The target is the sulfur carrier protein ThiS from Campylobacterales: MEVVVNGKKMEFPKGSTIEDILNKLQIRDKVMATAVNLEVVKKENWKNFTPQDGDRIEFLQFVGGG

The starting binder is a nanobody, numbered sequentially along its chain: QVQLVETGGGLVQPGGSLKLSCAASGSISDFSSMGWYRQAPGKQRELVATMFSRGAIYSEDSVKGRFTISRDNAKNTVYLQMNSLKPEDTAVYYCNAQIYSGGLIAYWGQGTQVTVSS

Structure prediction before any mutation:
């Protein structure tokens, strides 16, 4: 499955959820919000939301204040 | 390098309205999100509302229905319309842009004070 994450093409196993993707990128605990195409996916739905091939995924991360 | 300049803060009575503006000094076509955070005295900075590059909007539950984020891509400017203001909305409001360029880069404005008091 190929998706576009913050403008960069990436490949994940077919059937990967948002939570699977965040864990694979090792950012699950750093992400405040996720959007797929034009729709925000609530944190409670991350484990149940499976993006489709060609979907555009965006993250909002905390940037540590050092 | 991106510079963010906030305007529109001030003193208003409870129930009042303000519109904040954040102008970016460069192209923001590469940003992942652009939006607003706030910090009240003695509190941590918290997300208020943000808009992702493709237009999806995420906002804090406490401001839903009262605050509206919008953007003018031609002016590289994001706005926060604040209605039905409450004393607990008193804070310094900061513009934030997150840009993905080989890694996540965040830019902050200087902040604008919003005070809600009778």

The site spans the target's strand residues M32 to A35 and E58 to Q61, plus nearby loops. It offers nonpolar side chains such as L60, V40 and V63 alongside polar N6, R56 and E58. All three binder CDR loops reach it, with help from the framework. Every structure and binding effect here is a model prediction, and experiments might show something different.

What happens with S to Y at position 32 in CDR1 and L to K at position 104 in CDR3? The result is a predicted loss. Binder S32 hydrogen-bonds to the target's N6 and F59 backbone, and L104 lies against target Q61. The mutant has no reliable pose, so crowding by the ring and the new charge are only possible causes.

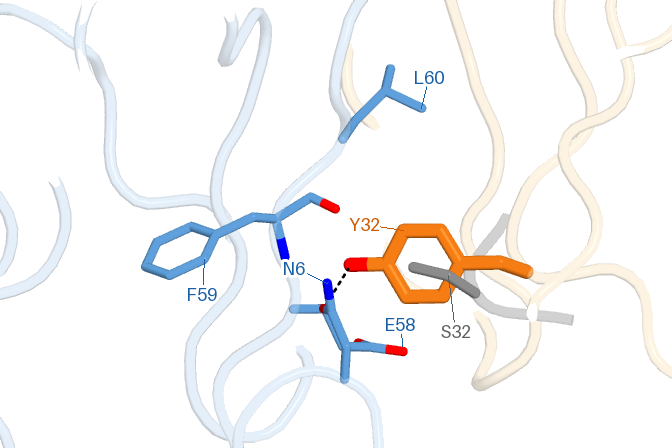
S to Y at binder position 32 near target N6, E58 and F59, with the old side chain gray, the new one orange and target residues blue. These views use one predicted model apiece and draw its polar contacts as dashes; some don't hold up in repeat predictions, and the text doesn't count them.

How about Y to N at position 100 with L to F at position 104, both in CDR3? Predicted binding is about unchanged. Binder N100 keeps contact with target N6 and adds a hydrogen bond to its backbone, while F104 still rests on target Q61. Binder S32 and S53 each lose a hydrogen bond, perhaps offsetting the additions. The starting design stays.

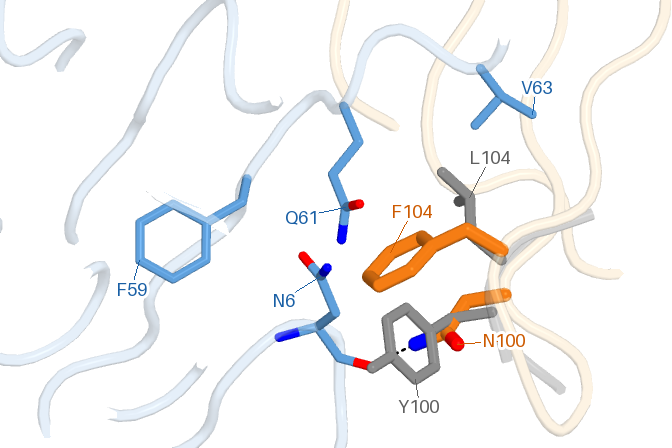
Y to N at position 100 and L to F at position 104, with target N6, Q61 and V63.

What about S to Y at position 33 in CDR1 and A to P at position 106 in CDR3? This brings a predicted loss. Binder S33 only grazes target L60, and A106 contacts target V63. The mutant cannot be placed confidently; tyrosine may be too large, or proline may distort the loop.

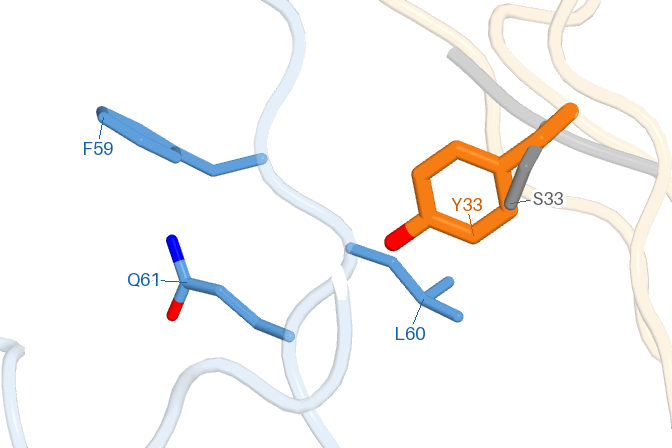
S to Y at position 33, with target F59, L60 and Q61.

Suppose the swaps are L to I at position 104 and A to Y at position 106? The prediction hardly moves, and neither is kept. The new side chains meet the same target residues as the old, Q61 and V63 respectively, suggesting that this edge has room for different shapes.

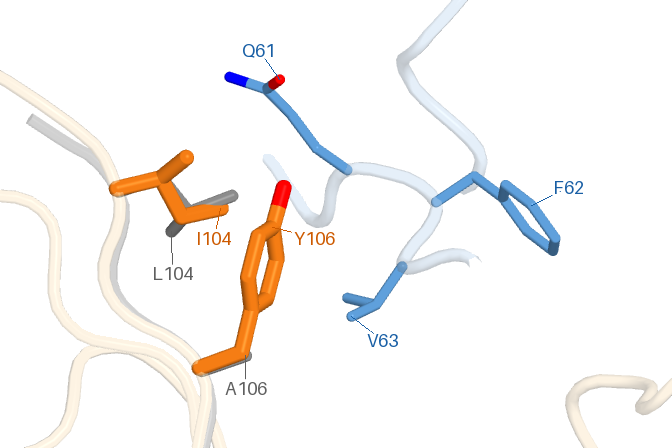
L to I at position 104 and A to Y at position 106, with target Q61, F62 and V63.

What follows from S to A at position 33 and A to V at position 106? A predicted gain makes this the best design so far. Binder A33 still only brushes target L60, while V106 offers more nonpolar surface to target V63. Binder Y37, F52 and R54 add packing on target F62, T34 and L38, though S32 loses its bond to target F59. Each of these shifts also appears in a neutral mutant, so they hardly explain the gain.

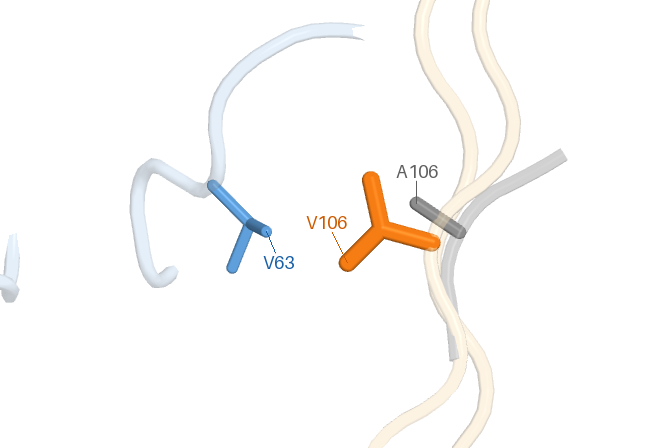
A to V at position 106, with target V63.

How does that design take S to R at position 32 and I to Y at position 57 in CDR2? The model predicts a loss. The old residues barely reach target E58 and V40, respectively. Arginine could in principle pair with the glutamate, but no dependable pose emerges with these two larger side chains.

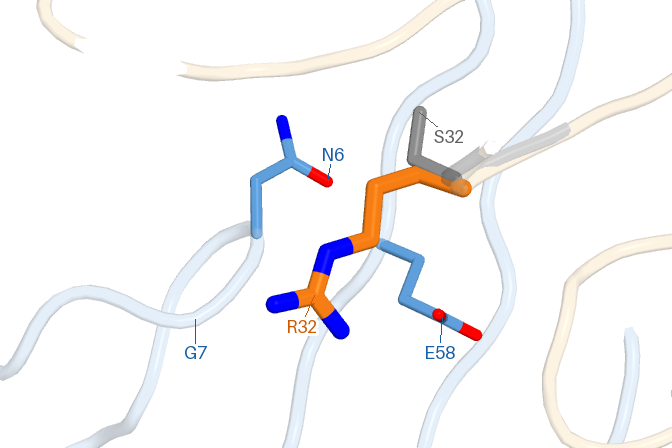
S to R at position 32, with target N6, G7 and E58.

What if R to Y at position 54, G to S at position 55 and Y to S at position 100 come together? They give a predicted loss, with an uncertain pose. Binder R54 lies against target L38, R56 and E58, G55 skims L38, and Y100 hydrogen-bonds to N6 and Q61. Removing the positive charge beside target R56 might help, but serine at 100 is probably too short to replace tyrosine's contacts.

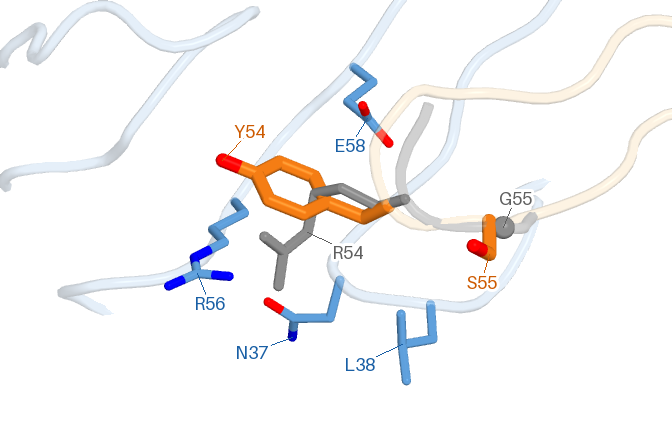
R to Y at position 54 and G to S at position 55, with target L38, R56 and E58.

What comes of A to I at position 33 and I to R at position 105 in CDR3? The pair yields a predicted gain and becomes the best design so far. Binder I33 packs against target L60, which alanine hardly reached, and Y100 gains a hydrogen bond to the target's F59 backbone. Position 105 has no lasting target contact before or after. Nonpolar packing at 33 is a plausible explanation, though neither swap is tested alone.

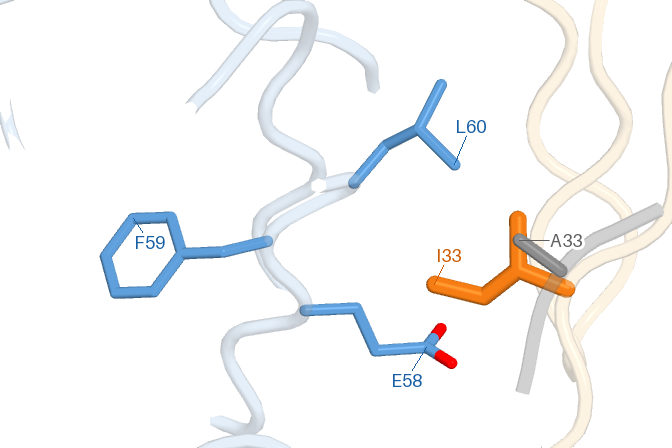
A to I at position 33, with target E58, F59 and L60.

How do I to V at position 33, S to G at position 53 and Y to F at position 58 fare? Together they make a predicted loss. The shorter valine only grazes target L60. Glycine keeps the backbone hydrogen bond to target E58 but lacks serine's hydroxyl for the second. Binder F58 retains target A33 and V40 and adds M32, apparently too little to compensate.

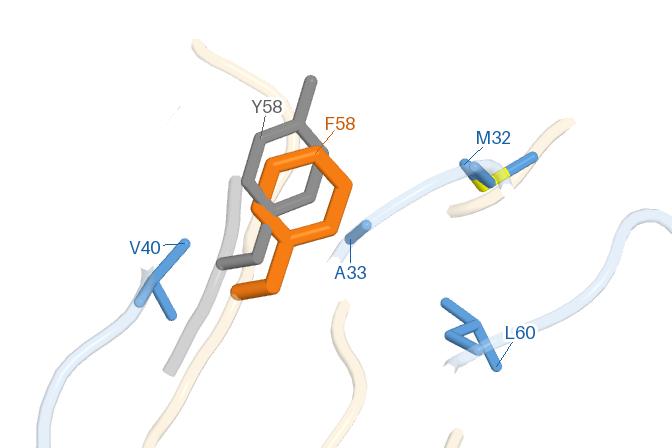
Y to F at binder position 58, with target M32, A33, V40 and L60.

What about I to L at position 33 and R to K at position 54? A predicted loss follows. Leucine still meets target L60, and lysine, like arginine, holds a positive charge against target R56. The contacts do not explain this result.

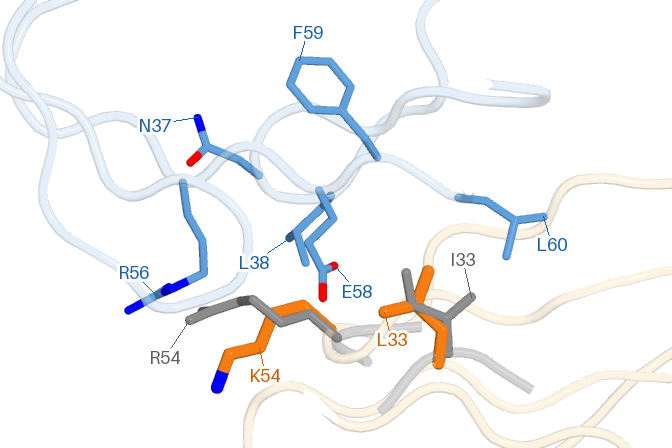
I to L at position 33 and R to K at position 54, with target L38, R56, E58 and L60.

And S to L at position 32, I to S at position 33 and S to G at position 53? Here the predicted loss is large, and the pose unreliable. Binder S32 has no steady contact by now, but the other swaps remove the side chains that pack on target L60 and hydrogen-bond to target E58. Losing both may be costly.

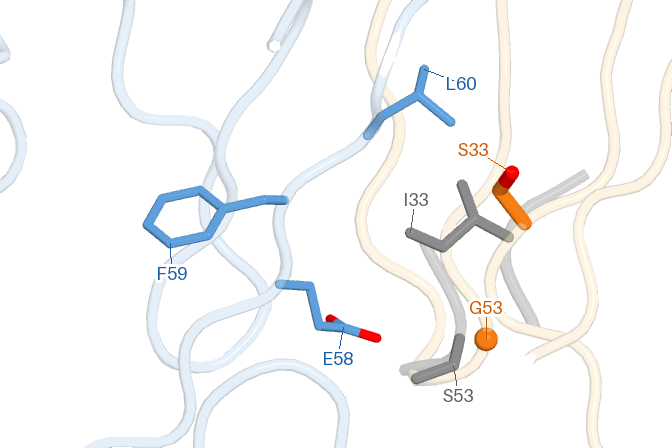
I to S at position 33 and S to G at position 53, with target E58, F59 and L60.

What is the effect of A to L at position 56, I to W at position 57 and Q to I at position 98 in CDR3? It is a large predicted loss, without a trustworthy pose. Binder A56 sits against target L38 and E39, and I57 skims V40, so added bulk may crowd CDR2. Isoleucine also cannot make binder Q98's hydrogen bond to the target's Q61 backbone.

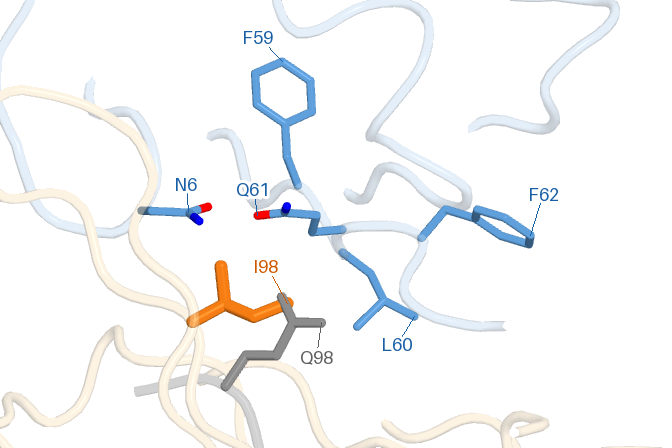
Q to I at position 98, with target F59, L60 and Q61.

Where do F to Q at position 31 in CDR1, Q to F at position 98 and V to S at position 106 lead? They deliver a large predicted gain, and all three enter the best design so far. Binder F98 trades a hydrogen bond for packing on both target L60 and Q61, a broad surface that may suit a flat ring. Binder Q31 largely gives up phenylalanine's contacts with target N6 and G7, while Y100 picks up G7 and exchanges its bonds to N6 and F59 for one to E58. Binder S106 still touches target V63. No single swap can take the credit.

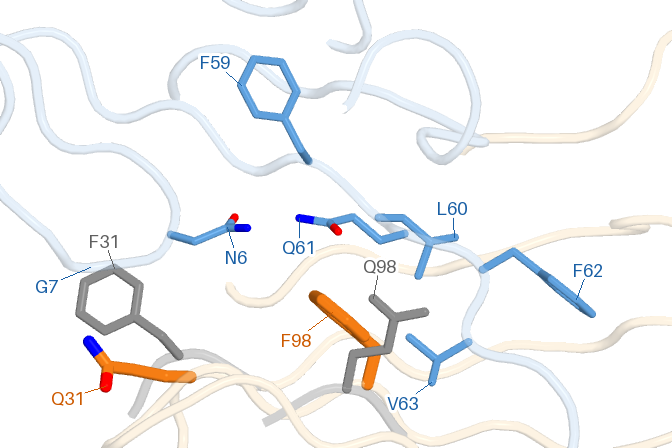
F to Q at position 31 and Q to F at position 98, with target N6, G7, L60 and Q61.

What happens with F to M at position 52 in CDR2 and S to V at position 106? The outcome is a large predicted loss, and the mutant's placement is uncertain. Binder F52 covers target A33, T34, A35, V40 and E58, which flexible methionine may do less well. Valine at 106, against target V63, belongs to earlier improved designs, making 52 the likelier cause.

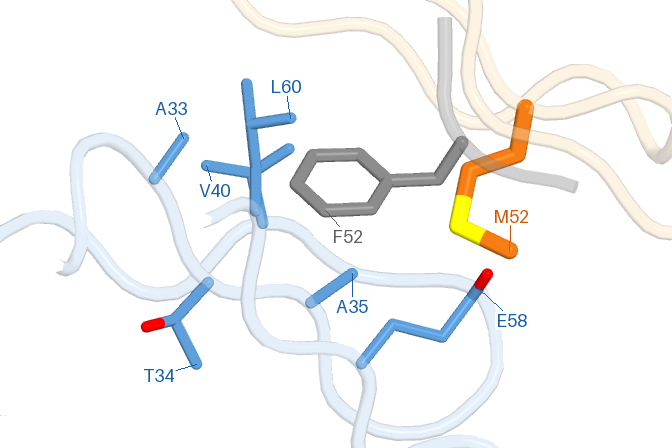
F to M at position 52, laid onto the earlier design's pose, with target A33, T34, A35, V40 and E58.

How about F to V at position 52 with F to I at position 98? A large predicted loss results, again with no convincing pose. Smaller, branched side chains replace both rings, probably leaving gaps over the target's A33 to A35 strand and its L60 and Q61.

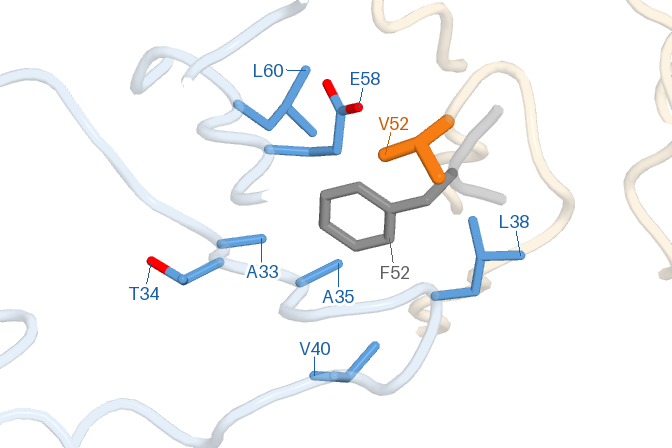
F to V at position 52, with target A33, T34, A35, V40 and E58.

What do S to Y at position 53 and A to V at position 56 do? They cause a large predicted loss. Binder S53 makes two hydrogen bonds to target E58, and A56 nestles against target L38. The bulkier pair may not fit this close approach, though no pose is firm enough to tell.

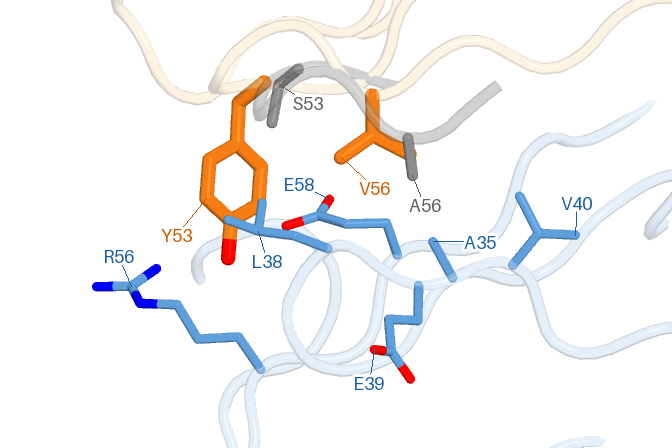
S to Y at position 53 and A to V at position 56, with target L38, V40 and E58.

And R to Y at position 54, F to Y at position 98 and S to V at position 106? This mutant shows a large predicted loss. Binder Y54 removes the like-charge pairing with target R56 and shifts its packing from L38 to R56 and E58. Binder Y98 and V106 keep their predecessors' partners. A hydroxyl beside nonpolar target L60 could be costly, but the contacts give no clear explanation.

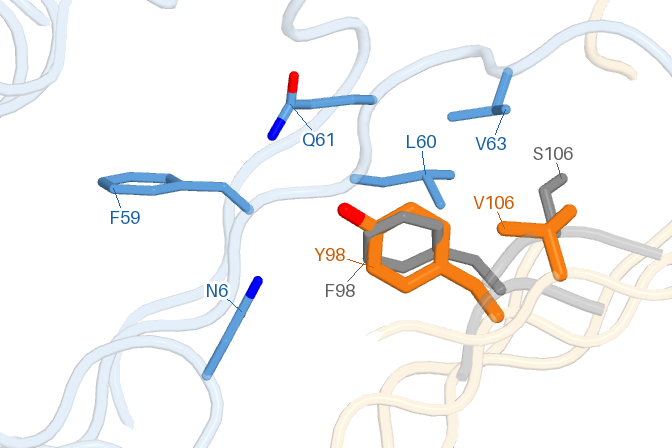
F to Y at position 98 and S to V at position 106, with target L60, Q61 and V63.

The best design overall carries Q31, I33, F98, R105 and S106, with a confidently modelled interface and a large predicted gain over the start: QVQLVETGGGLVQPGGSLKLSCAASGSISDQSIMGWYRQAPGKQRELVATMFSRGAIYSEDSVKGRFTISRDNAKNTVYLQMNSLKPEDTAVYYCNAFIYSGGLRSYWGQGTQVTVSS

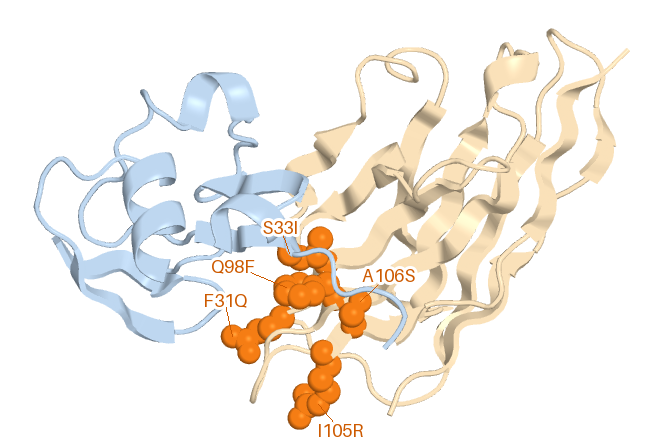
The final complex, with the target pale blue, the binder pale orange and side chains that differ from the start as orange spheres.

The predictions favor nonpolar cover for target L60, supplied by binder I33 and F98 with framework L47 and T50, and a phenylalanine at 52 across the target's A33 to A35 strand. Target E58 appears to want hydrogen-bond donors, here binder S53 and Y100. Around this core, binder Y58 rests on target A33 and V40, Y37 and W108 meet target F62, and D61 forms a salt bridge with target K42. Binder positions 104 and 106 seem more tolerant.

The predictions disfavor mutants that enlarge binder positions 32, 56 or 57, replace F52, S53 or F98, or move away from I33. Even R54, despite its like-charged target neighbour, is replaced only in losing mutants. Since every swap comes with others, these are preferences inferred from combinations.